Swaps in a nanobody against an ArsR/SmtB family transcription factor

The target is an ArsR/SmtB family transcription factor from Rathayibacter: MDAPRDDDHGDLLRAMKALSNPSKVDIIRYLASVPQATGGLIQASTNLARATLNLHLRELEDLHLVTVDVDLPRGQRTGYGPRYSLDVKRLESIADQQKRFLLRLTDDPPSDTGPAGASAR

The starting nanobody binder, numbered sequentially along its chain: EVQLQASGGGLVQPGGSLRLSCAASGITISSYAMSWYRQAPGKQREVVATISKKGIPAYQDSVEGRFTISRDMAKNTVYLQMNSLKPEDTAVYFCNALRVSGGLLNYWGQGTQVTVSS

A model of the two together, with the target as the first chain:
């Protein structure tokens, strides 16, 4: 049925790794203090090199932890300073998923309710 | 005790200018990213301009070219020069000091009202 894909665990583990990276955490904590900010504003507040900031923002966006407010027509982001925001609901979801994963809360149902041990193993 | 005292707000016509000042005590502003935020009625507070610890300014798109953030280290004071003011710049403006690395230190000043109307 709807068994989790390998990518679902991979996505959670990538998110957990990002949340332990000091520079990415600095970005997240800054964005928690503002409704939105441009890359230049984030750089000024975090004191990160621009290339490093851009890589981190891309990864955070790919993880859906950060959203981008794009005011340009589709396909024409270049030349505009995108505005970044923290997705608090996504962050809360990752925390809940981490808890359920580590505590194995999603493992519950079937083996306790049916005949167990039918197999020779 | 950390204090950030913002001043210089007022009523001004469109196209006019104002200069906001934020005098800091209890911190040395060169150790912080210093920012101006604004909040219009019914809207979320937003960052307007930041000057980094190294003195490098950054701006929100809507104010770039019209506003200039600067600082005077001897007076421990941050400024926001606001030119070519528009009605949409009407808001309460707040000074902020932020240090992110190693932990979050985040200080806010009292707001100063800026009103742009004809």
């Amino acid at each position: 049925m709807d068994a989790p894909r390998d990518d679902d665990h991979g996505d959670l583990l990538r998110a957990m790794k990002a949340l332990s990276n000091p520079s990415k955490v600095d970005i997240i904590r800054y964005l928690a203090s503002v409704p939105q900010a441009t890359g230049g504003l984030i750089q000024a507040s975090t004191n990160l090199a621009r290339a490093t900031l851009n890589l981190h923002l891309r990864e955070l966006e790919d993880l859906h932890l950060v959203t981008v407010d794009v005011d340009l027509p589709r396909g024409q982001r270049t030349g505009y300073g995108p505005r970044y925001s923290l997705d608090v609901k996504r962050l809360e979801s990752i925390a809940d998923q981490q808890k359920r994963f580590l505590l194995r809360l999603t493992d519950d149902p079937p083996s306790d309710t049916g005949p167990a041990g039918a197999s020779a193993r | 005790e950390v204090q950030l005292q913002a001043s210089g707000g007022g009523l001004v016509q469109p196209g006019g200018s104002l200069r906001l000042s934020c005098a800091a005590s209890g911190i040395t502003i060169s150790s912080y990213a210093m920012s101006w935020y604004r909040q219009a009625p019914g809207k979320q507070r937003e960052v307007v301009a930041t000057i980094s610890k190294k003195g490098i300014p950054a701006y929100q798109d809507s104010v770039e070219g019209r506003f200039t953030i600067s600082r005077d280290m001897a007076k421990n004071t941050v400024y926001l020069q606001m030119n070519s003011l528009k009605p949409e710049d009407t808001a309460v403006y707040f000074c902020n000091a932020l240090r992110v690395s190693g932990g979050l230190l985040n200080y806010w000043g009292q707001g100063t009202q800026v009103t742009v109307s004809s």

All structures and binding effects here are predicted by computation rather than measured in a laboratory.

Is the Ser52Thr variant predicted to be a stronger or weaker binder than the starting design? Much weaker. Ser52, in the binder's CDR2 loop, rests against the target's Ala44. With threonine, no reliable binding arrangement emerges, which suggests there is little room for an extra methyl group.

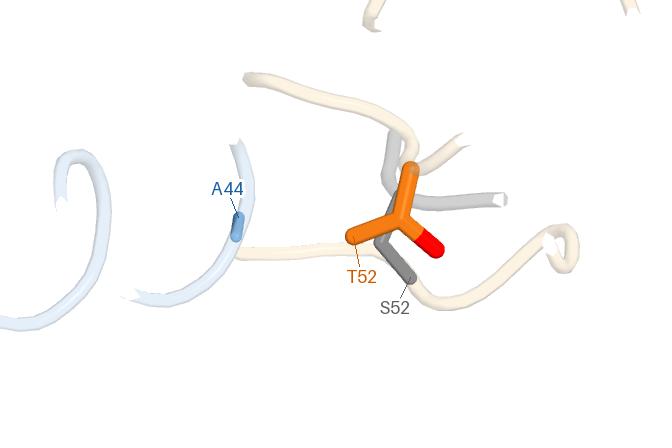
Ser52Thr beside the target's Ala44, with the old side chain gray, the new one orange and target residues blue. Each close-up shows one of several predicted models, with close polar atoms joined by dashes; the text goes by what most predictions agree on, which may be fewer bonds.

Do Ala33Ser, Lys54Ser, Ala58Asn and Tyr59Asp together make this a weaker predicted binder? Yes, far weaker. The binder's Ala33, in CDR1, meets the target's Ser45, and its Ala58, in CDR2, meets Gly40 and Leu41. The other swapped residues only graze the target. The variant cannot be placed reliably. Polar groups may suit the surface around Leu41 poorly, but no swap can be singled out.

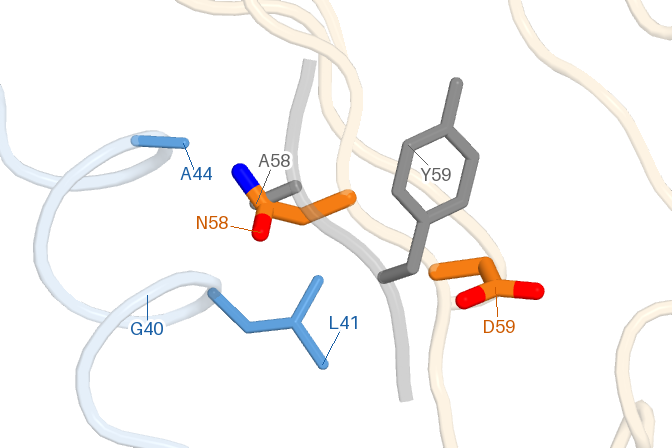
Ala58Asn and Tyr59Asp near the target's Gly40, Leu41 and Ala44.

Would Thr50Asn, Val100Glu, Ser101Val and Leu104Ile be expected to strengthen the binder's grip? No, they weaken it greatly, leaving no dependable model of the complex. Before the swaps, Thr50 in CDR2 touches the target's Ala44, while Val100 and Leu104 in CDR3 touch its Asp26 and Arg29 respectively. A glutamate beside Asp26 could cause charge repulsion, though it is only one suspect.

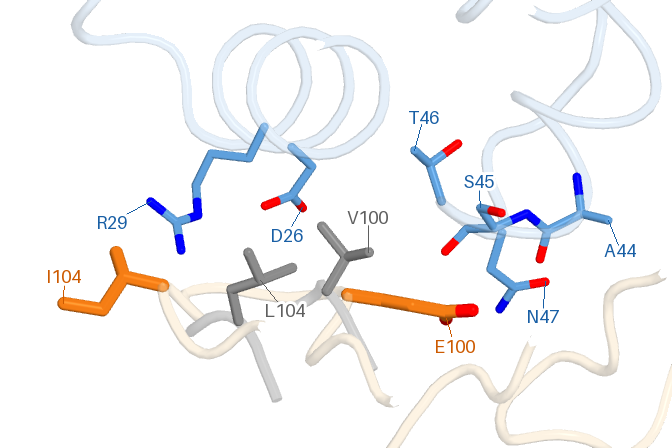
Val100Glu and Leu104Ile with target residues including Asp26, Arg29 and Thr46.

Is the Tyr59Trp variant modelled as a stronger or weaker binder than the running best, still the starting design? Stronger. Tyr59, in CDR2, only brushes the target's Thr38 and Leu41, whereas Trp59 forms a backbone hydrogen bond with Thr38. The larger ring may help indirectly, by settling the main chain against the target. Trp59 is carried forward.

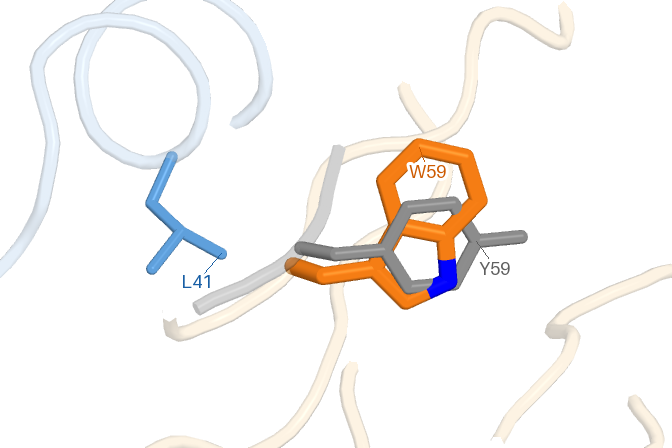
Tyr59Trp near the target's Leu41.

Does Thr50Leu make this a weaker binder in the predictions? Yes, by a wide margin. Thr50 sits against the target's Ala44, and with leucine the binder finds no convincing position. Alanine's tiny side chain lets a partner come close, so the longer leucine probably crowds the interface.

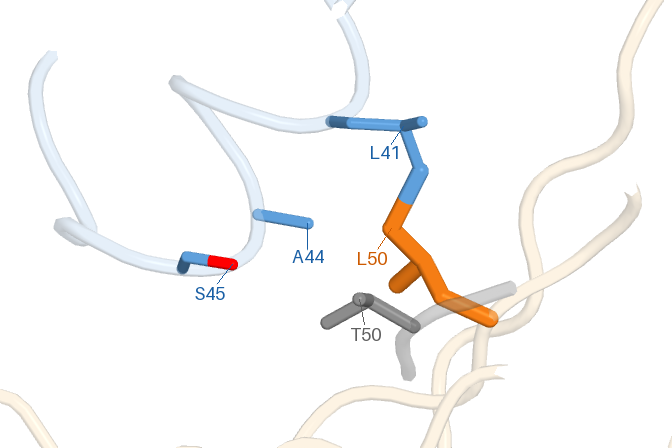
Thr50Leu with the target's Leu41, Ala44 and Ser45.

Would Ala33Leu strengthen the modelled grip on the target? No, it weakens it sharply. The binder's Ala33 lies against the target's Ser45, and the leucine variant has no trustworthy fit. This spot, too, seems short of space for a long side chain.

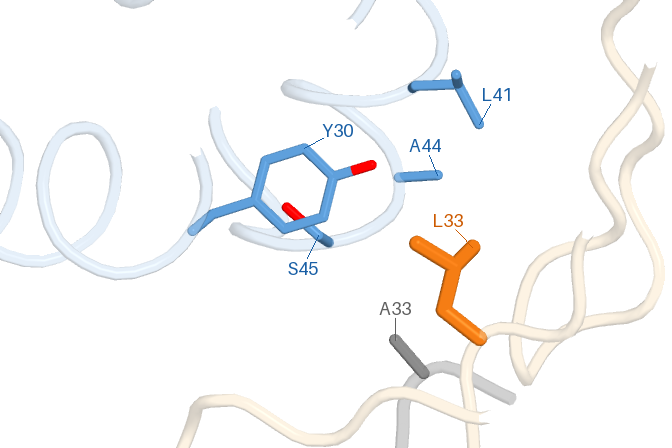
Ala33Leu with the target's Tyr30, Leu41, Ala44 and Ser45.

Is the variant with Ala33Pro, Thr50Arg, Ile56Val and Ser101Gly predicted to bind more strongly or weakly than the running best? Far more weakly, with no reliable placement. Ile56 and Ser101 have only marginal contacts to lose, with the target's Ala44 and Asp26. Long, charged arginine at position 50, where leucine already fares badly, is a plausible cause, but it is not isolated.

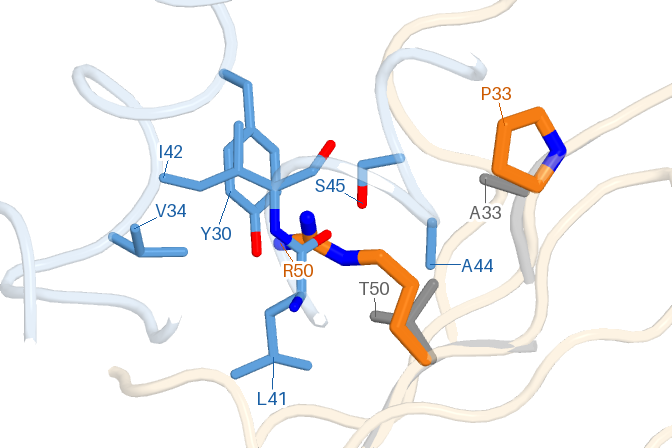
Thr50Arg and Ala33Pro in an overlay, with target residues including Leu41, Ala44 and Ser45.

Does Val100Ala make this a weaker predicted binder? No, a stronger one. Val100 touches the target's Asp26, while Ala100 touches Thr46 instead. The binder's Gly102 and Gly103 gain backbone hydrogen bonds to Asp26, and its Leu104 now reaches that residue too. The smaller side chain apparently lets CDR3 resettle around the aspartate. Ala100 joins Trp59 in the running best.

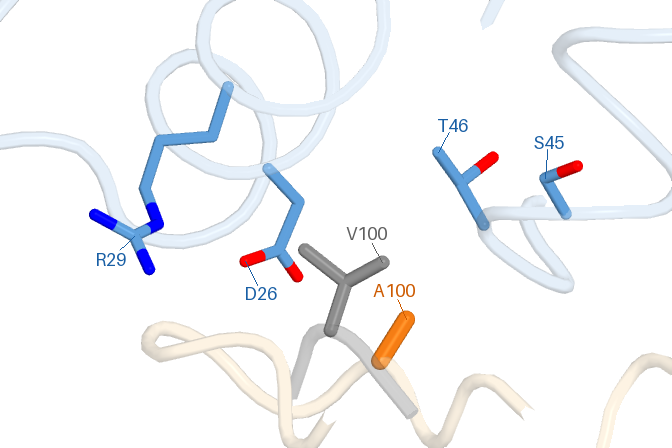
Val100Ala with the target's Asp26, Arg29, Ser45 and Thr46.

Would Ala33Pro, Lys53Thr, Ala100Val and Leu104Tyr together strengthen the computed grip? Yes, they strengthen it. Pro33 keeps the contact with the target's Ser45, and Thr53, in CDR2, touches Asn47 more lightly than lysine does. The restored Val100 leaves Thr46 to lie against the target's Asp26, Arg29 and Tyr30, with a backbone hydrogen bond to Arg29. The binder's Leu98 also gains contact with Tyr30.

In exchange, the glycine bonds to Asp26 disappear, and Tyr104 keeps only Arg29, where leucine also reaches Asp26 and Tyr30. No single swap earns the credit, but the best residue at position 100 seems to depend on its surroundings. All four swaps are carried forward.

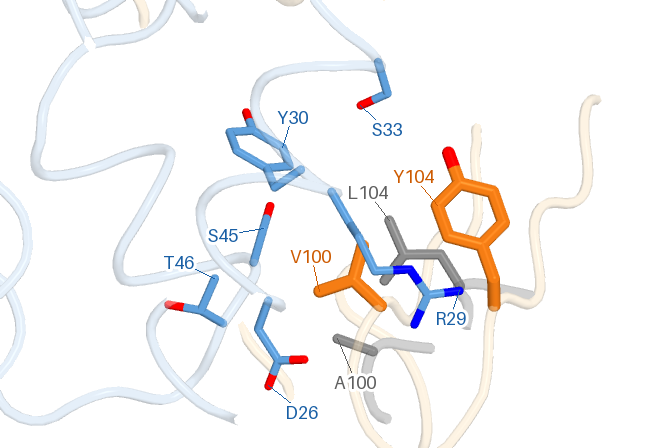
Ala100Val and Leu104Tyr in an overlay, with target residues including Asp26, Arg29 and Tyr30.

Is the variant with Thr50Trp, Leu98Tyr, Val100His and Ser101Arg a stronger or weaker predicted binder than the running best? Much weaker. Each swap adds bulk, including at the contacts of Thr50 with the target's Ala44 and of Leu98 and Val100 with its Tyr30. No credible complex results. Crowding is a likely reason, though its source is uncertain.

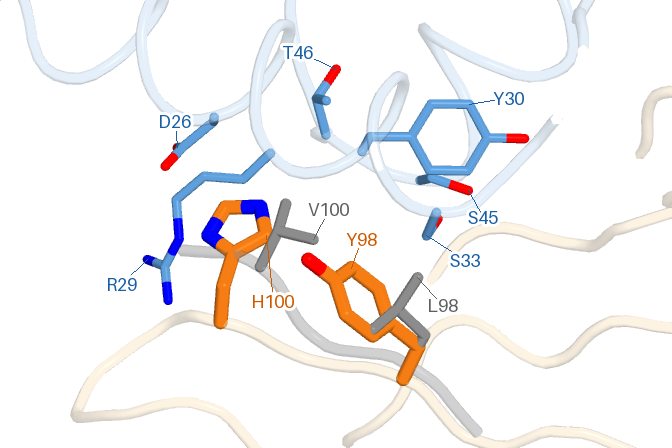
Val100His and Leu98Tyr in an overlay, with target residues including Asp26, Arg29 and Tyr30.

Does Lys54His make this a weaker binder in the model? No, binding is essentially unchanged. Lys54, in CDR2, has no consistent contact with the target, and histidine merely grazes its Asn47. This position seems to lie at the rim of the interface. Lys54 stays.

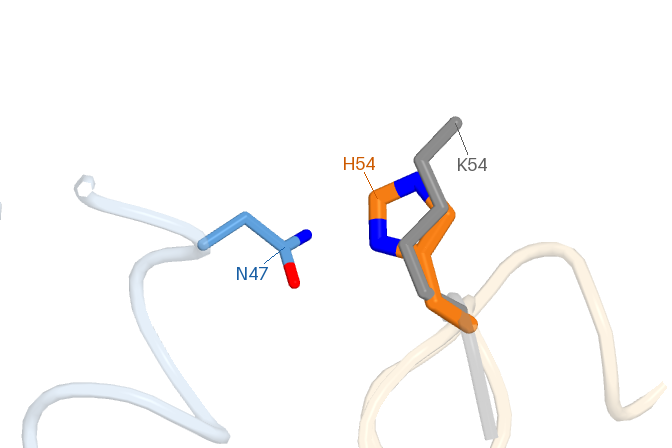
Lys54His near the target's Asn47.

Would Tyr104Phe be expected to strengthen the grip? No, binding stays roughly where it was. Either ring lies against the target's Arg29, so the tyrosine hydroxyl appears to add little. The running best keeps Tyr104.

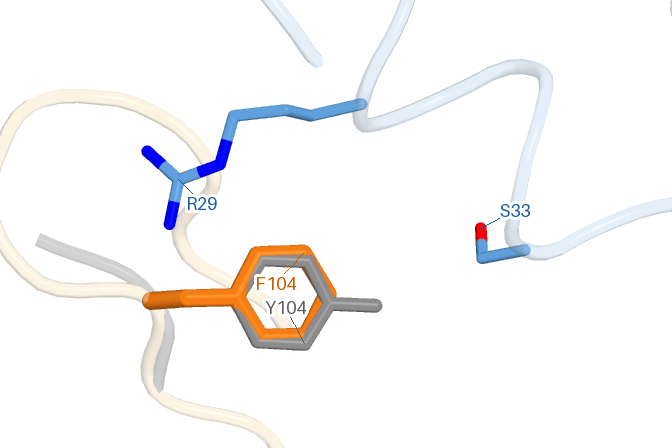
Tyr104Phe with the target's Arg29 and Ser33.

Is the Tyr104Trp variant predicted to be stronger or weaker than the running best? Neither, about on par with it. The larger ring extends from the target's Arg29 to its Tyr30 and Ser33, but the binder's Val100 loses both its packing and its backbone hydrogen bond with Arg29. Gains and losses may cancel, and the swap is not kept.

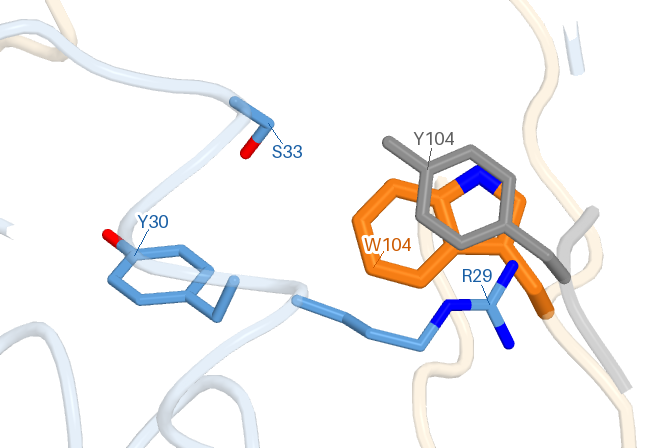
Tyr104Trp with the target's Arg29, Tyr30 and Ser33.

Do Ser52Glu, Ala58Ile, Val100Gly and Gly103Tyr make this a weaker predicted binder? Yes, far weaker, and its position on the target becomes uncertain. The swaps enlarge the small residues facing the target's Gly40, Leu41 and Ala44, remove the valine side chain from beside Tyr30, and put a ring near Arg29. Any could contribute, although the earlier threonine result makes glutamate at position 52 suspect.

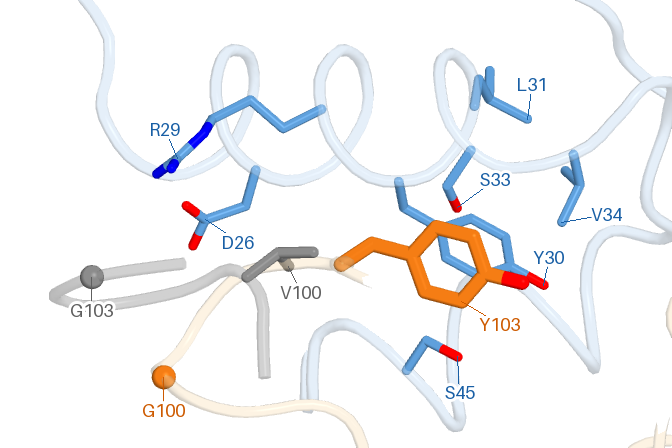
Val100Gly and Gly103Tyr in an overlay, with target residues including Asp26, Arg29 and Tyr30.

Would Tyr104Leu strengthen the computed grip? No, binding remains about the same, even though leucine touches the target's Arg29 only lightly. A ring here therefore seems optional, and Leu104Tyr is unlikely to explain the earlier four-swap gain on its own. Tyr104 stays.

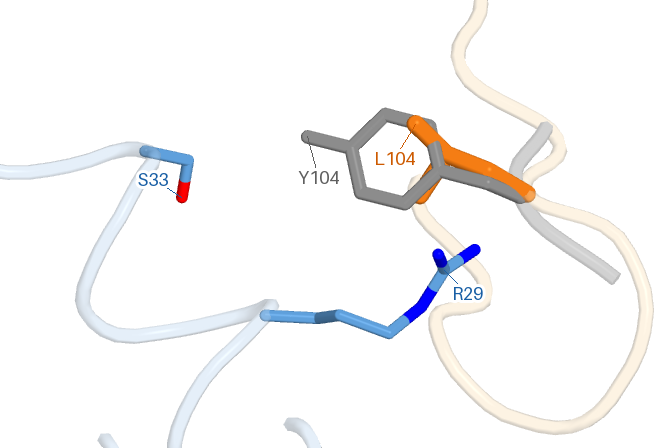
Tyr104Leu with the target's Arg29 and Ser33.

Is the Leu98Phe variant modelled as a stronger or weaker binder than the running best? Much weaker. Phenylalanine keeps this CDR3 position's contact with the target's Tyr30. However, the binder's Val100 loses Tyr30 and its backbone hydrogen bond to Arg29, and picks up Thr46. The rigid ring may displace the loop. Since Tyr104Trp loses the same bond at little cost, that loss alone probably does not explain the drop.

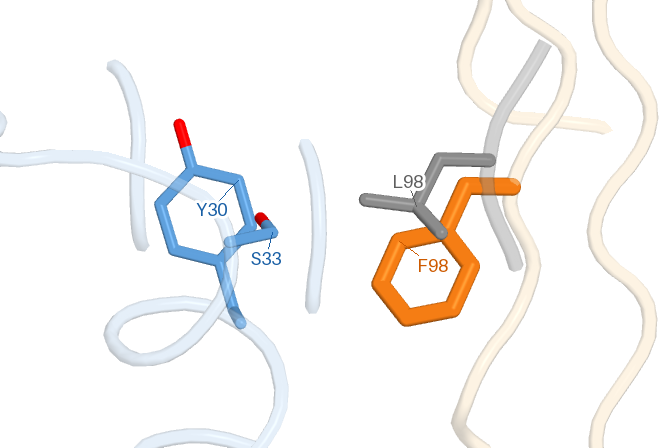
Leu98Phe with the target's Tyr30 and Ser33.

Do Thr50Ile, Ile56Phe, Leu98Ile and Tyr104Asn make this a weaker binder in the predictions? Yes, much weaker, with no dependable binding arrangement. The first two add bulk near the target's Ala44, and the others alter the residues meeting its Tyr30 and Arg29. Positions 50 and 98 have each proved sensitive alone, but the blame cannot be divided here.

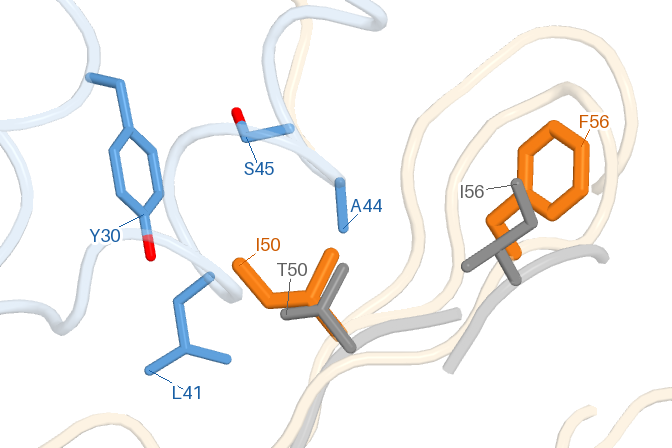
Thr50Ile and Ile56Phe with the target's Tyr30, Leu41, Ala44 and Ser45.

Would Ile56Pro strengthen the predicted grip? No, it weakens it greatly. Both residues only skim the target's Ala44, but with proline the binder's Trp59 loses its backbone hydrogen bond to the target's Thr38. Proline restricts the main chain and may reshape CDR2, so even a residue with little contact can matter.

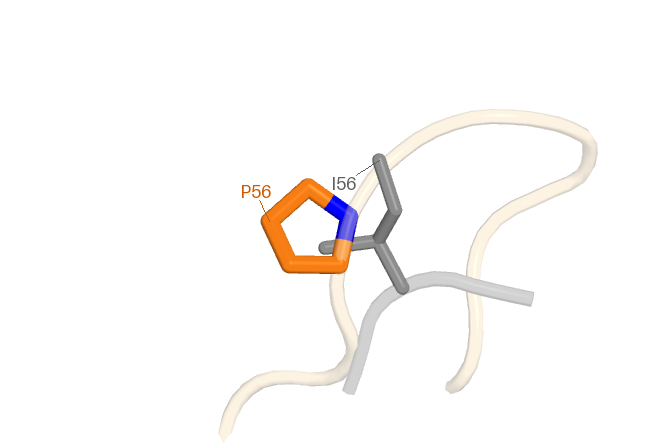
Ile56Pro in the binder, with no target residue close enough to be drawn.

The best design overall differs from the start by Ala33Pro, Lys53Thr, Tyr59Trp and Leu104Tyr. It is predicted to bind far better, with moderate confidence in the modelled interface. Its sequence is: EVQLQASGGGLVQPGGSLRLSCAASGITISSYPMSWYRQAPGKQREVVATISTKGIPAWQDSVEGRFTISRDMAKNTVYLQMNSLKPEDTAVYFCNALRVSGGYLNYWGQGTQVTVSS

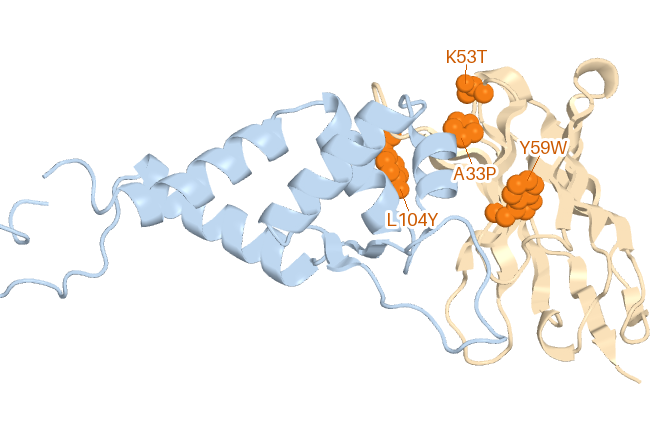
The whole final complex, with the target pale blue, the binder pale orange and side chains that differ from the start as orange spheres.

The predictions favor compact side chains facing the target's Gly40, Leu41, Ala44 and Ser45: proline or alanine at binder position 33, threonine at 50, serine at 52 and alanine at 58. They also favor Trp59, which in the final model hydrogen bonds through the backbone to the target's Thr38 and touches its Tyr80.

Against the target's Asp26, Arg29 and Tyr30, they favor aliphatic residues in CDR3: leucine at 98 and, depending on context, valine or alanine at 100. Position 104 accepts tyrosine, phenylalanine, tryptophan or leucine, and position 54 accepts lysine or histidine.

Framework residues, never swapped, complete the modelled interface. The binder's Tyr37 and Val47 cover the target's Val34, and Val47 and Gln60 touch its Leu41. Gln60 also hydrogen bonds to the backbone of the target's Gln36, while the binder's Asp61 forms a salt bridge with Arg83 and its Glu64 meets Tyr80.

The predictions argue against leucine at binder position 33, extra bulk at 50 or 52, an aromatic ring at 98 and proline at 56.